Designing a minibinder against an Acetobacter DUF3644 domain-containing protein

Target sequence: MTSNAMTNMRLSIGDLTNRPNRAVVQIYTAIELVLKARLFEEHWSLVVAKNPDKDKFDAGDFVSVAFDEACKRLDIVVKDPVPSNAKMSFDALRKIRNKIVHFYTEDMIGDPQVVNNTREVLKEAWNHLHGVIDVTWSKHFHLFKIEIERIESNSMFKR

Starting binder sequence: DLARLRRELASAAAEVIEIASSDVESDEDGGDDSDDDDDEFDEELFEAEQRFWRLLRELSRARS

Structure prediction before any mutation:
């Protein structure tokens, strides 16, 4: 089931990236949520960037960890790291997302090489995200995966 | 129950994703000149993220 859904999503992403910058932000946000949810599964304090306080966490008065720190905590605290290939692909996507959010990008000026590279990075990160959900952390995300795929498919269709 | 909480959590994640990407256009949004103004706090995104964390906490309690 999950493998077939991932295969269909890979083909759909290629077709749905008429807005590749938008897709980059969408997939990167999903990656961050997955990493933070994995940390939360171990303990709420691992999600908090600094000075964890349970009352503040419950009230939403906290700053969550950034991508690099999340990966580090999964590796050295949880001992259940993001696989190296997946982390490399997520980091490549993060760099493109940072350009979009903080700077303009050359795909806004129509450079086909930049657009094609963005699509390739996007496809690779998406494939690795589903591999993490389906294989690496399958026992933590089994039921979440079904619901997340349903919602992401709807968002990609842009009703 | 657990199934409902999981559906709500997936919905909250989808909402965070949609809001985070809502202002991003790949098609020549050239009318935007630089914004270094005070709009960097995104209240809508913050509220969606808070709902996500609340549902995660509820799911964690229900599973323990």
């Amino acid at each position: 089931m999950t493998s077939n859904a991932m295969t269909n999503m890979r083909l759909s992403i290629g077709d749905l990236t008429n807005r590749p910058n938008r897709a980059v932000v969408q997939i990167y946000t999903a990656i961050e949520l997955v990493l933070k949810a994995r940390l939360f599964e171990e303990h709420w304090s691992l999600v908090v960037a600094k000075n964890p306080d349970k009352d503040k966490f419950d009230a939403g008065d906290f700053v969550s960890v950034a991508f690099d720190e999340a990966c580090k905590r999964l590796d050295i605290v949880v001992k259940d790291p993001v696989p190296s290939n997946a982390k490399m692909s997520f980091d490549a996507l993060r760099k493109i997302r940072n350009k979009i959010v903080h700077f303009y990008t050359e795909d806004m000026i129509g450079d086909p090489q930049v657009v094609n590279n963005t699509r390739e990075v996007l496809k690779e990160a998406w494939n690795h995200l589903h591999g993490v959900i389906d294989v690496t952390w399958s026992k933590h995300f089994h039921l979440f995966k079904i619901e997340i795929e349903r919602i992401e498919s709807n968002s990609m269709f842009k009703r | 129950d657990l199934a409902r909480l999981r559906r709500e959590l997936a919905s909250a994640a989808a909402e965070v994703i949609e809001i985070a990407s809502s202002d991003v256009e790949s098609d020549e949004d050239g009318g935007d000149d630089s914004d270094d103004d005070d709009d960097e706090f995104d209240e809508e995104l913050f509220e969606a993220e808070q709902r996500f964390w609340r549902l995660l906490r509820e799911l964690s309690r229900a599973r323990s």

Nothing here has been tested at the bench: all structures and all effects on binding are a model's predictions.

1. The substitution p.Val24Ser is predicted to weaken binding. From a binder loop, Val24 nestles against target Asn21, Arg22 and Val25, whereas serine reaches only Val25, which suggests that the branched, nonpolar side chain fills this spot better. Farther away, binder Leu9 gains target Leu143, while binder Arg57 and Ser60 lose their packing with target Phe57 and Phe40, respectively.

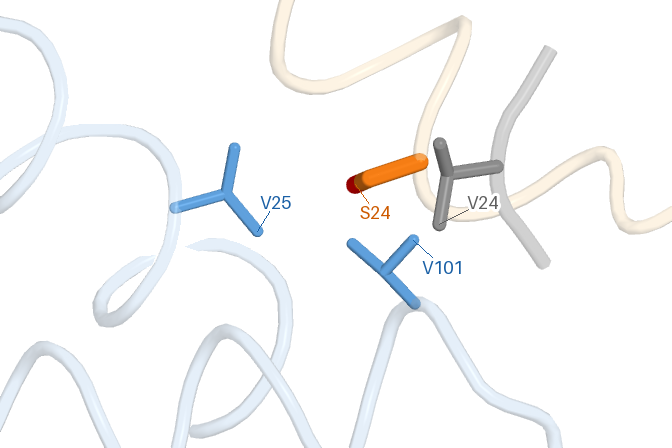
The p.Val24Ser site near target Val25 and Val101, old binder overlaid on the new pose, with the old side chain gray, the new one orange and target residues blue. Here and below, any dashes link polar atoms that lie close in one sampled model; only those that persist from model to model count as bonds in the text.

2. Taken alone, p.Ala20Gly may well make the binder far weaker than the current lead, the model predicts. Ala20, in the binder's first helix, rests its methyl group on target Thr29, and the mutant cannot be placed reliably on the target. Glycine removes that methyl and tends to destabilize helices; either could be responsible.

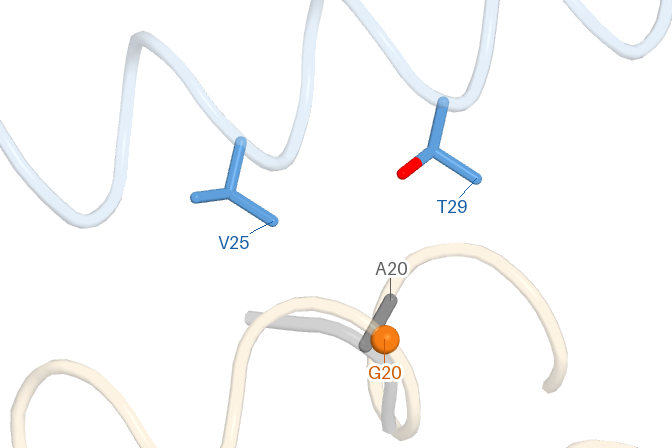
The p.Ala20Gly site with target Val25 and Thr29.

3. In the p.Ala20Asp mutant, predicted recognition of the target is much poorer, and again no dependable binding arrangement emerges. Aspartate puts a charge, which is costly to bury, where alanine meets target Thr29. Read alongside glycine, this suggests that the position needs a small, nonpolar, helix-friendly residue.

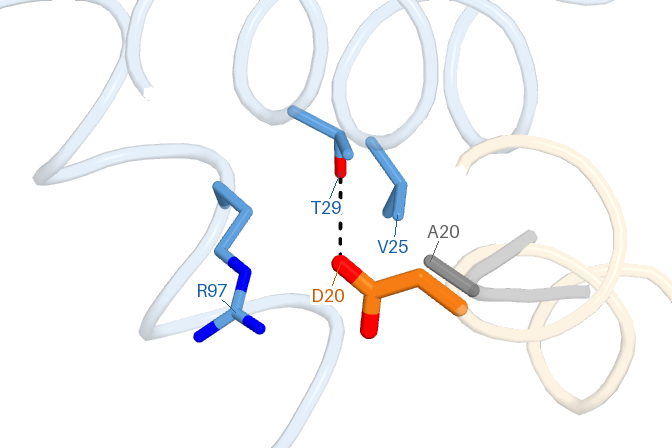
The p.Ala20Asp site with target Val25, Thr29 and Arg97.

4. In silico, the affinity of p.Glu28Val is on par with the current lead. Neither glutamate nor valine at this binder loop position touches the target consistently, which probably explains why so large a chemical change matters so little.

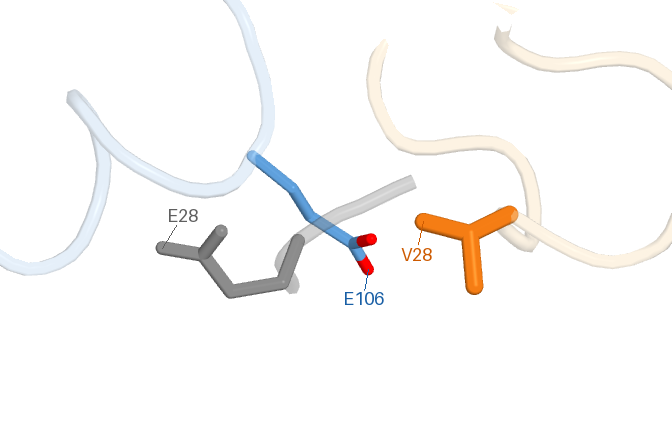
The p.Glu28Val site near target Glu106, with the old binder overlaid on the new pose.

5. For p.Arg6Glu, computed affinity for the target worsens. Arg6, in the first binder helix, lies against target Leu143; glutamate does too, although the binder shifts position. The contacts give no clear explanation, but the reversed charge may sit badly near target Glu147.

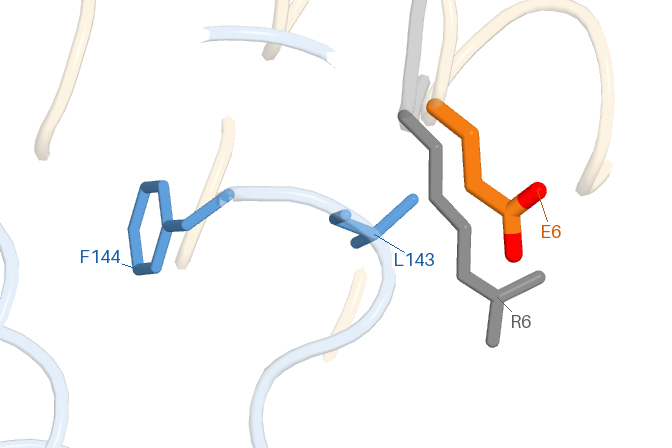
The p.Arg6Glu site with target Leu143 and Phe144.

6. The substitution p.Ser21Val leaves the binder's modelled hold looser than the current lead's. Ser21, in the first binder helix, touches target Val25 and Gln26 and hydrogen-bonds to Gln26. Valine touches both and adds Arg22, but has no hydroxyl for that bond, a plausible source of the loss. The binder also moves: its Glu25 gains a salt bridge with target Arg22, while its Val24 leaves target Asn21 and Arg22.

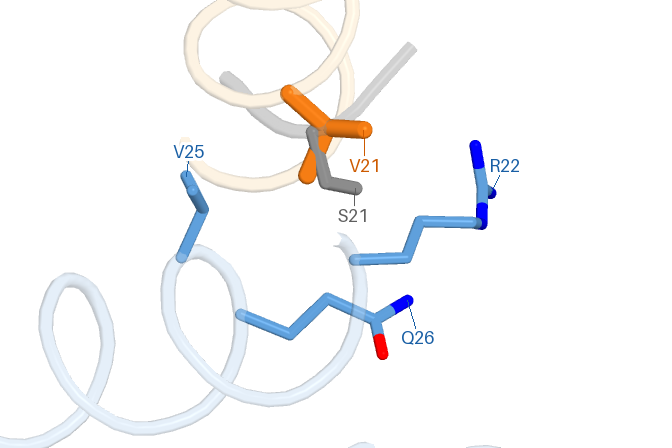
The p.Ser21Val site with target Arg22, Val25 and Gln26.

7. The substitution p.Leu56Asp is expected to weaken binding severely. Leu56, in the binder's third helix, covers target Ala37 and Phe40, and with aspartate the model settles on no trustworthy complex. A short, charged side chain is probably a poor partner for this greasy surface.

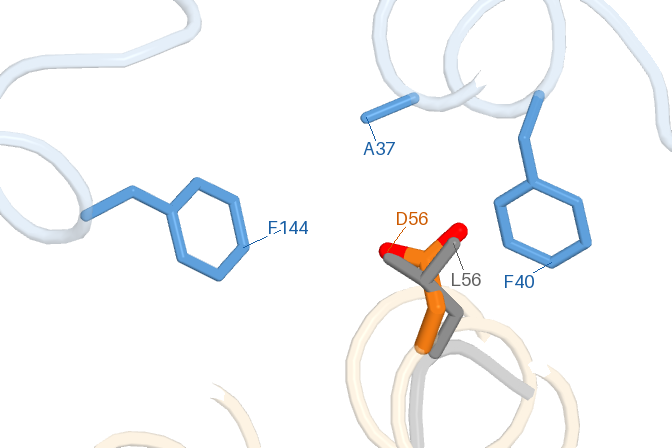
The p.Leu56Asp mutant overlaid on the earlier design's pose, with target Ala37, Phe40 and Phe144.

8. On its own, p.Phe46Leu may well give lower predicted affinity than the current lead. Phenylalanine and leucine at this third-helix position both merely graze target Gly60, so the contacts do not explain the drop. The ring might instead support the binder's own fold.

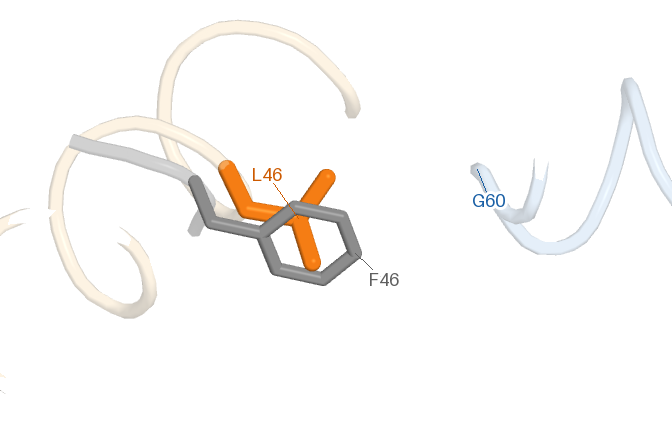
The p.Phe46Leu site with target Gly60.

9. In the p.Leu56Trp mutant, modelled recognition of the target is poorer. Tryptophan keeps leucine's contacts with target Ala37 and Phe40, extends to Glu41, Phe141 and Phe144, and hydrogen-bonds to Glu41. However, binder Ser60 loses target Phe40. The rigid double ring may be too bulky here, and a wider reach need not mean a better fit.

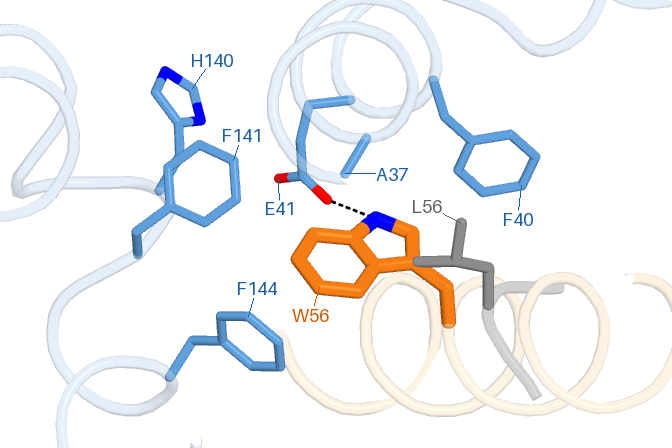
The p.Leu56Trp site with target Ala37, Phe40, Glu41, His140, Phe141 and Phe144.

10. In silico, the affinity of p.Phe52Asn falls far below that of the current lead. Phe52, in the third binder helix, leans on target Leu33, while the mutant has no convincing placement. Small, polar asparagine presumably cannot replace the ring's hydrophobic cover.

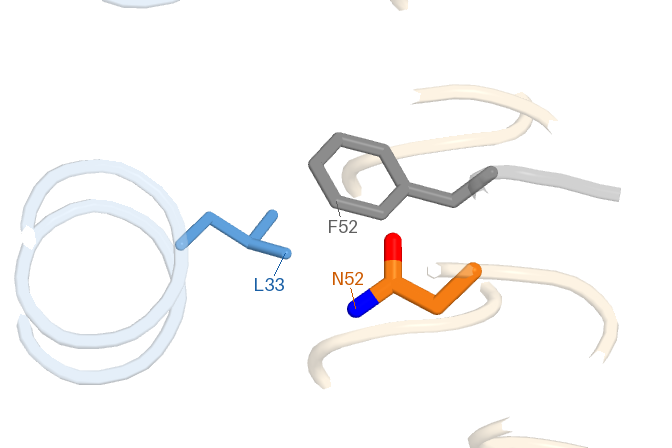
The p.Phe52Asn site with target Leu33.

11. For p.Leu56Met, predicted affinity improves, and this mutant becomes the current lead. Methionine meets the same target residues as leucine, Ala37 and Phe40, so the contacts alone do not explain the gain. Its flexible, unbranched chain may mould to the surface better, without aspartate's charge or tryptophan's bulk.

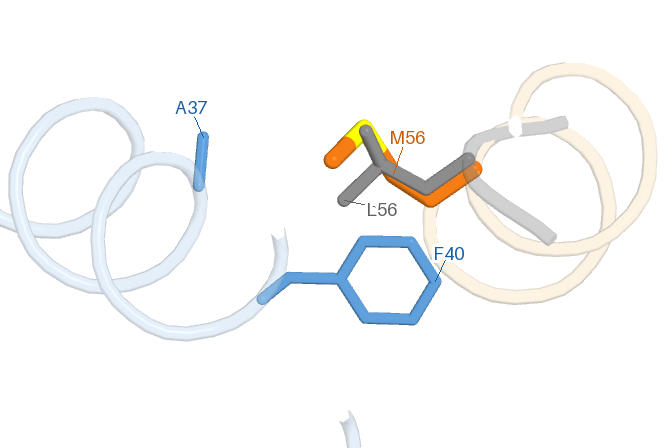
The p.Leu56Met site with target Ala37 and Phe40.

12. The substitution p.Asp27Gln leaves the computed hold about as it is in the current lead, and is not kept. Neither side chain in this binder loop engages the target steadily. The binder shifts, losing a backbone hydrogen bond between its Ser21 and target Arg22, along with packing and a hydrogen bond between its Glu25 and target Asn21. Those contacts may therefore contribute little.

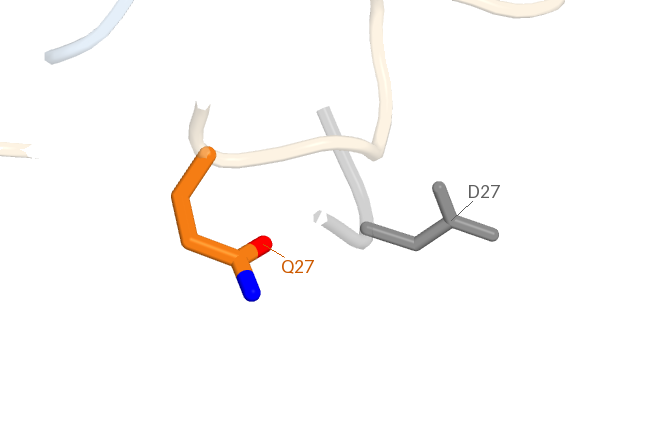
The p.Asp27Gln site, with the old binder overlaid on the new pose and no target residue close enough to draw.

13. The substitution p.Glu25Asp is predicted to improve binding, and joins Met56 in the current lead. In the binder loop, Glu25 lies against target Arg19 and Asn21 and hydrogen-bonds to the backbone and side chain of Asn21. Aspartate only brushes target Arg19, Asn21, Arg22 and Tyr104. Looser contacts do not account for a gain; perhaps the shorter side chain suits the loop's shape while keeping a negative charge near the arginines.

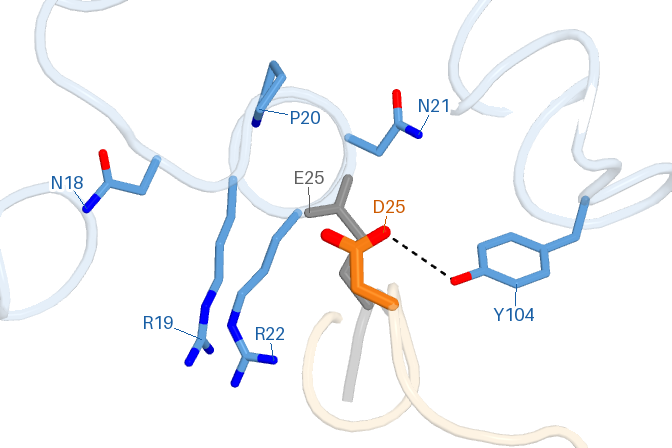
The p.Glu25Asp site with target Arg19, Asn21, Arg22 and Tyr104 among its neighbors.

14. By itself, p.Ala14Gln may well bind less tightly than the current lead, according to the model. Ala14, in the first binder helix, has no lasting target contact, and glutamine just skims target Arg10, Leu11 and Glu147. These faint contacts leave the decline unexplained, though the longer side chain may crowd the edge of the interface.

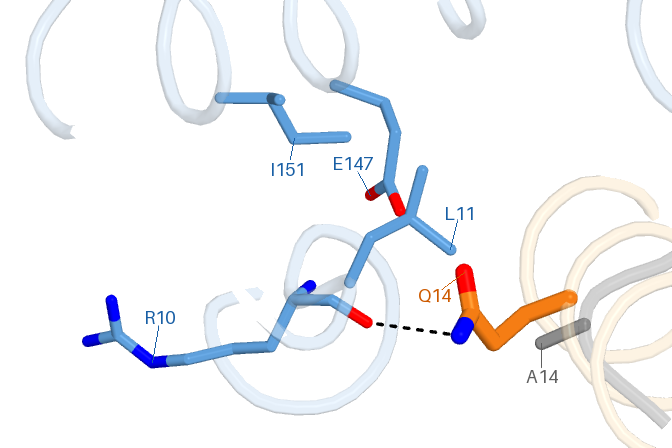
The p.Ala14Gln site with target Arg10, Leu11, Glu147 and Ile151.

15. In the p.Val16Ala mutant, predicted recognition is poorer. Val16, in the first binder helix, sits against target Leu33, whereas alanine hardly reaches Leu33 or Thr29, probably leaving a hydrophobic gap. New contacts elsewhere do not compensate: binder Glu49 forms a salt bridge with target Lys36 and a hydrogen bond with Ser64, and binder Gln50 meets target Phe62.

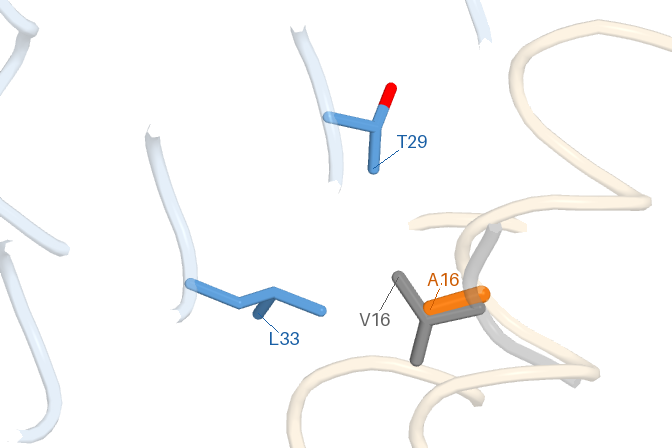
The p.Val16Ala site with target Thr29 and Leu33.

16. In silico, the affinity of p.Phe52Trp improves over the current lead, and the substitution is carried forward. Tryptophan keeps phenylalanine's contact with target Leu33, spreads onto Lys36 and Ala37, and hydrogen-bonds to Glu147. Given the result with asparagine, a broad aromatic face seems to suit this site, with the ring NH a likely bonus. As the binder shifts, its Glu49 gains a salt bridge to target Lys36 and a hydrogen bond to Ser64, its Gln50 bonds to the backbone of target Phe62, and its Arg57 leaves target Phe40.

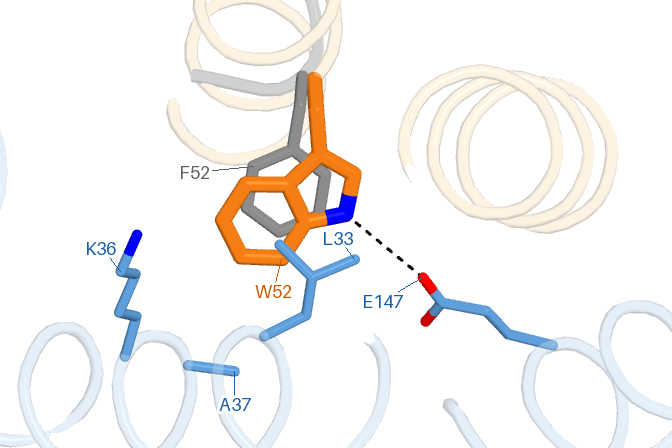
The p.Phe52Trp site with target Leu33, Lys36, Ala37 and Glu147.

17. For p.Asp29Ala, computed affinity is essentially maintained, and the current lead stands. This binder loop position has no persistent target contact with either side chain, so its charge appears dispensable.

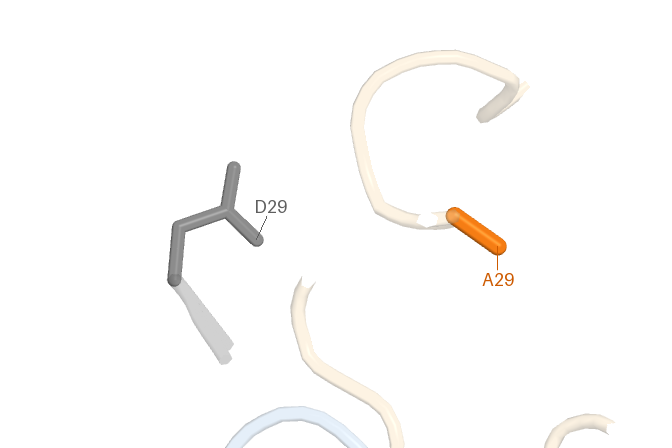
The p.Asp29Ala site, with the old binder overlaid on the new pose and no target residue near enough to show.

18. The substitution p.Glu18Asn leaves the predicted hold much as it is in the current lead, and is not kept. Glu18, in the first binder helix, forms a salt bridge with target Arg22; asparagine gives this up and only glances off target Gln26. The bridge may be worth little because water competes for such charges.

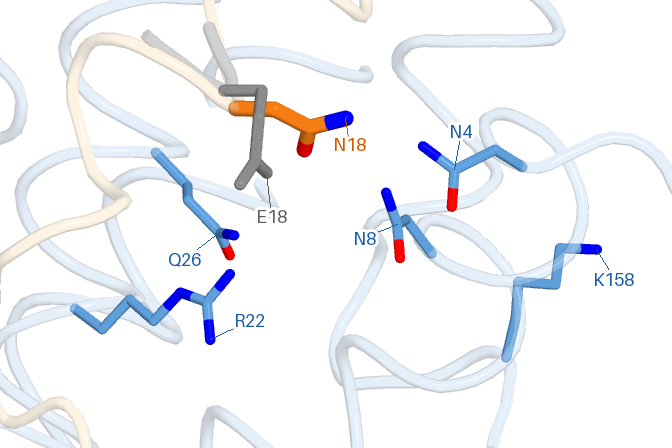
The p.Glu18Asn site with target Asn4, Asn8, Arg22, Gln26 and Lys158.

The best design overall carries p.Glu25Asp, p.Phe52Trp and p.Leu56Met. It is predicted to bind far better than the starting binder, with a confidently modelled interface.

Final binder sequence: DLARLRRELASAAAEVIEIASSDVDSDEDGGDDSDDDDDEFDEELFEAEQRWWRLMRELSRARS

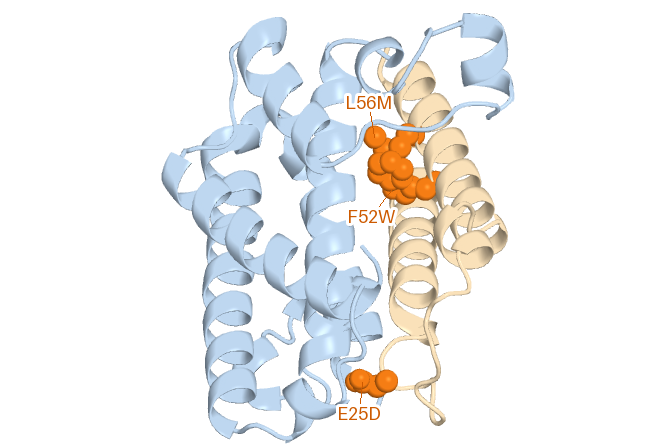
The final complex, with the target pale blue, the binder pale orange and side chains that differ from the start as orange spheres.

The predictions favor a binder that covers the target's helical face from Val25 to Phe40 with well-sized, mostly nonpolar side chains. On the binder, that means alanine at 20 against target Thr29, valine at 16 against Leu33, tryptophan at 52 across Leu33, Lys36 and Ala37, and flexible methionine at 56 over Ala37, Phe40 and Phe144. Binder Ile17, Trp53 and Arg57 also make broad contacts, although no mutant tests them.

Toward one end of the interface, the model prefers binder Ser21 for its hydrogen bond to target Gln26, Val24 beside target Val25, and aspartate over glutamate at 25. It also favors keeping binder Arg6, Ala14 and Phe46, for less clear reasons. Binder positions 18 and 27 to 29 tolerate the substitutions tried.

Above all, the predictions argue against glycine or aspartate at binder position 20, asparagine at 52 and aspartate at 56. Shrinking binder Val16 or Val24, or overfilling position 56, carries a smaller predicted cost.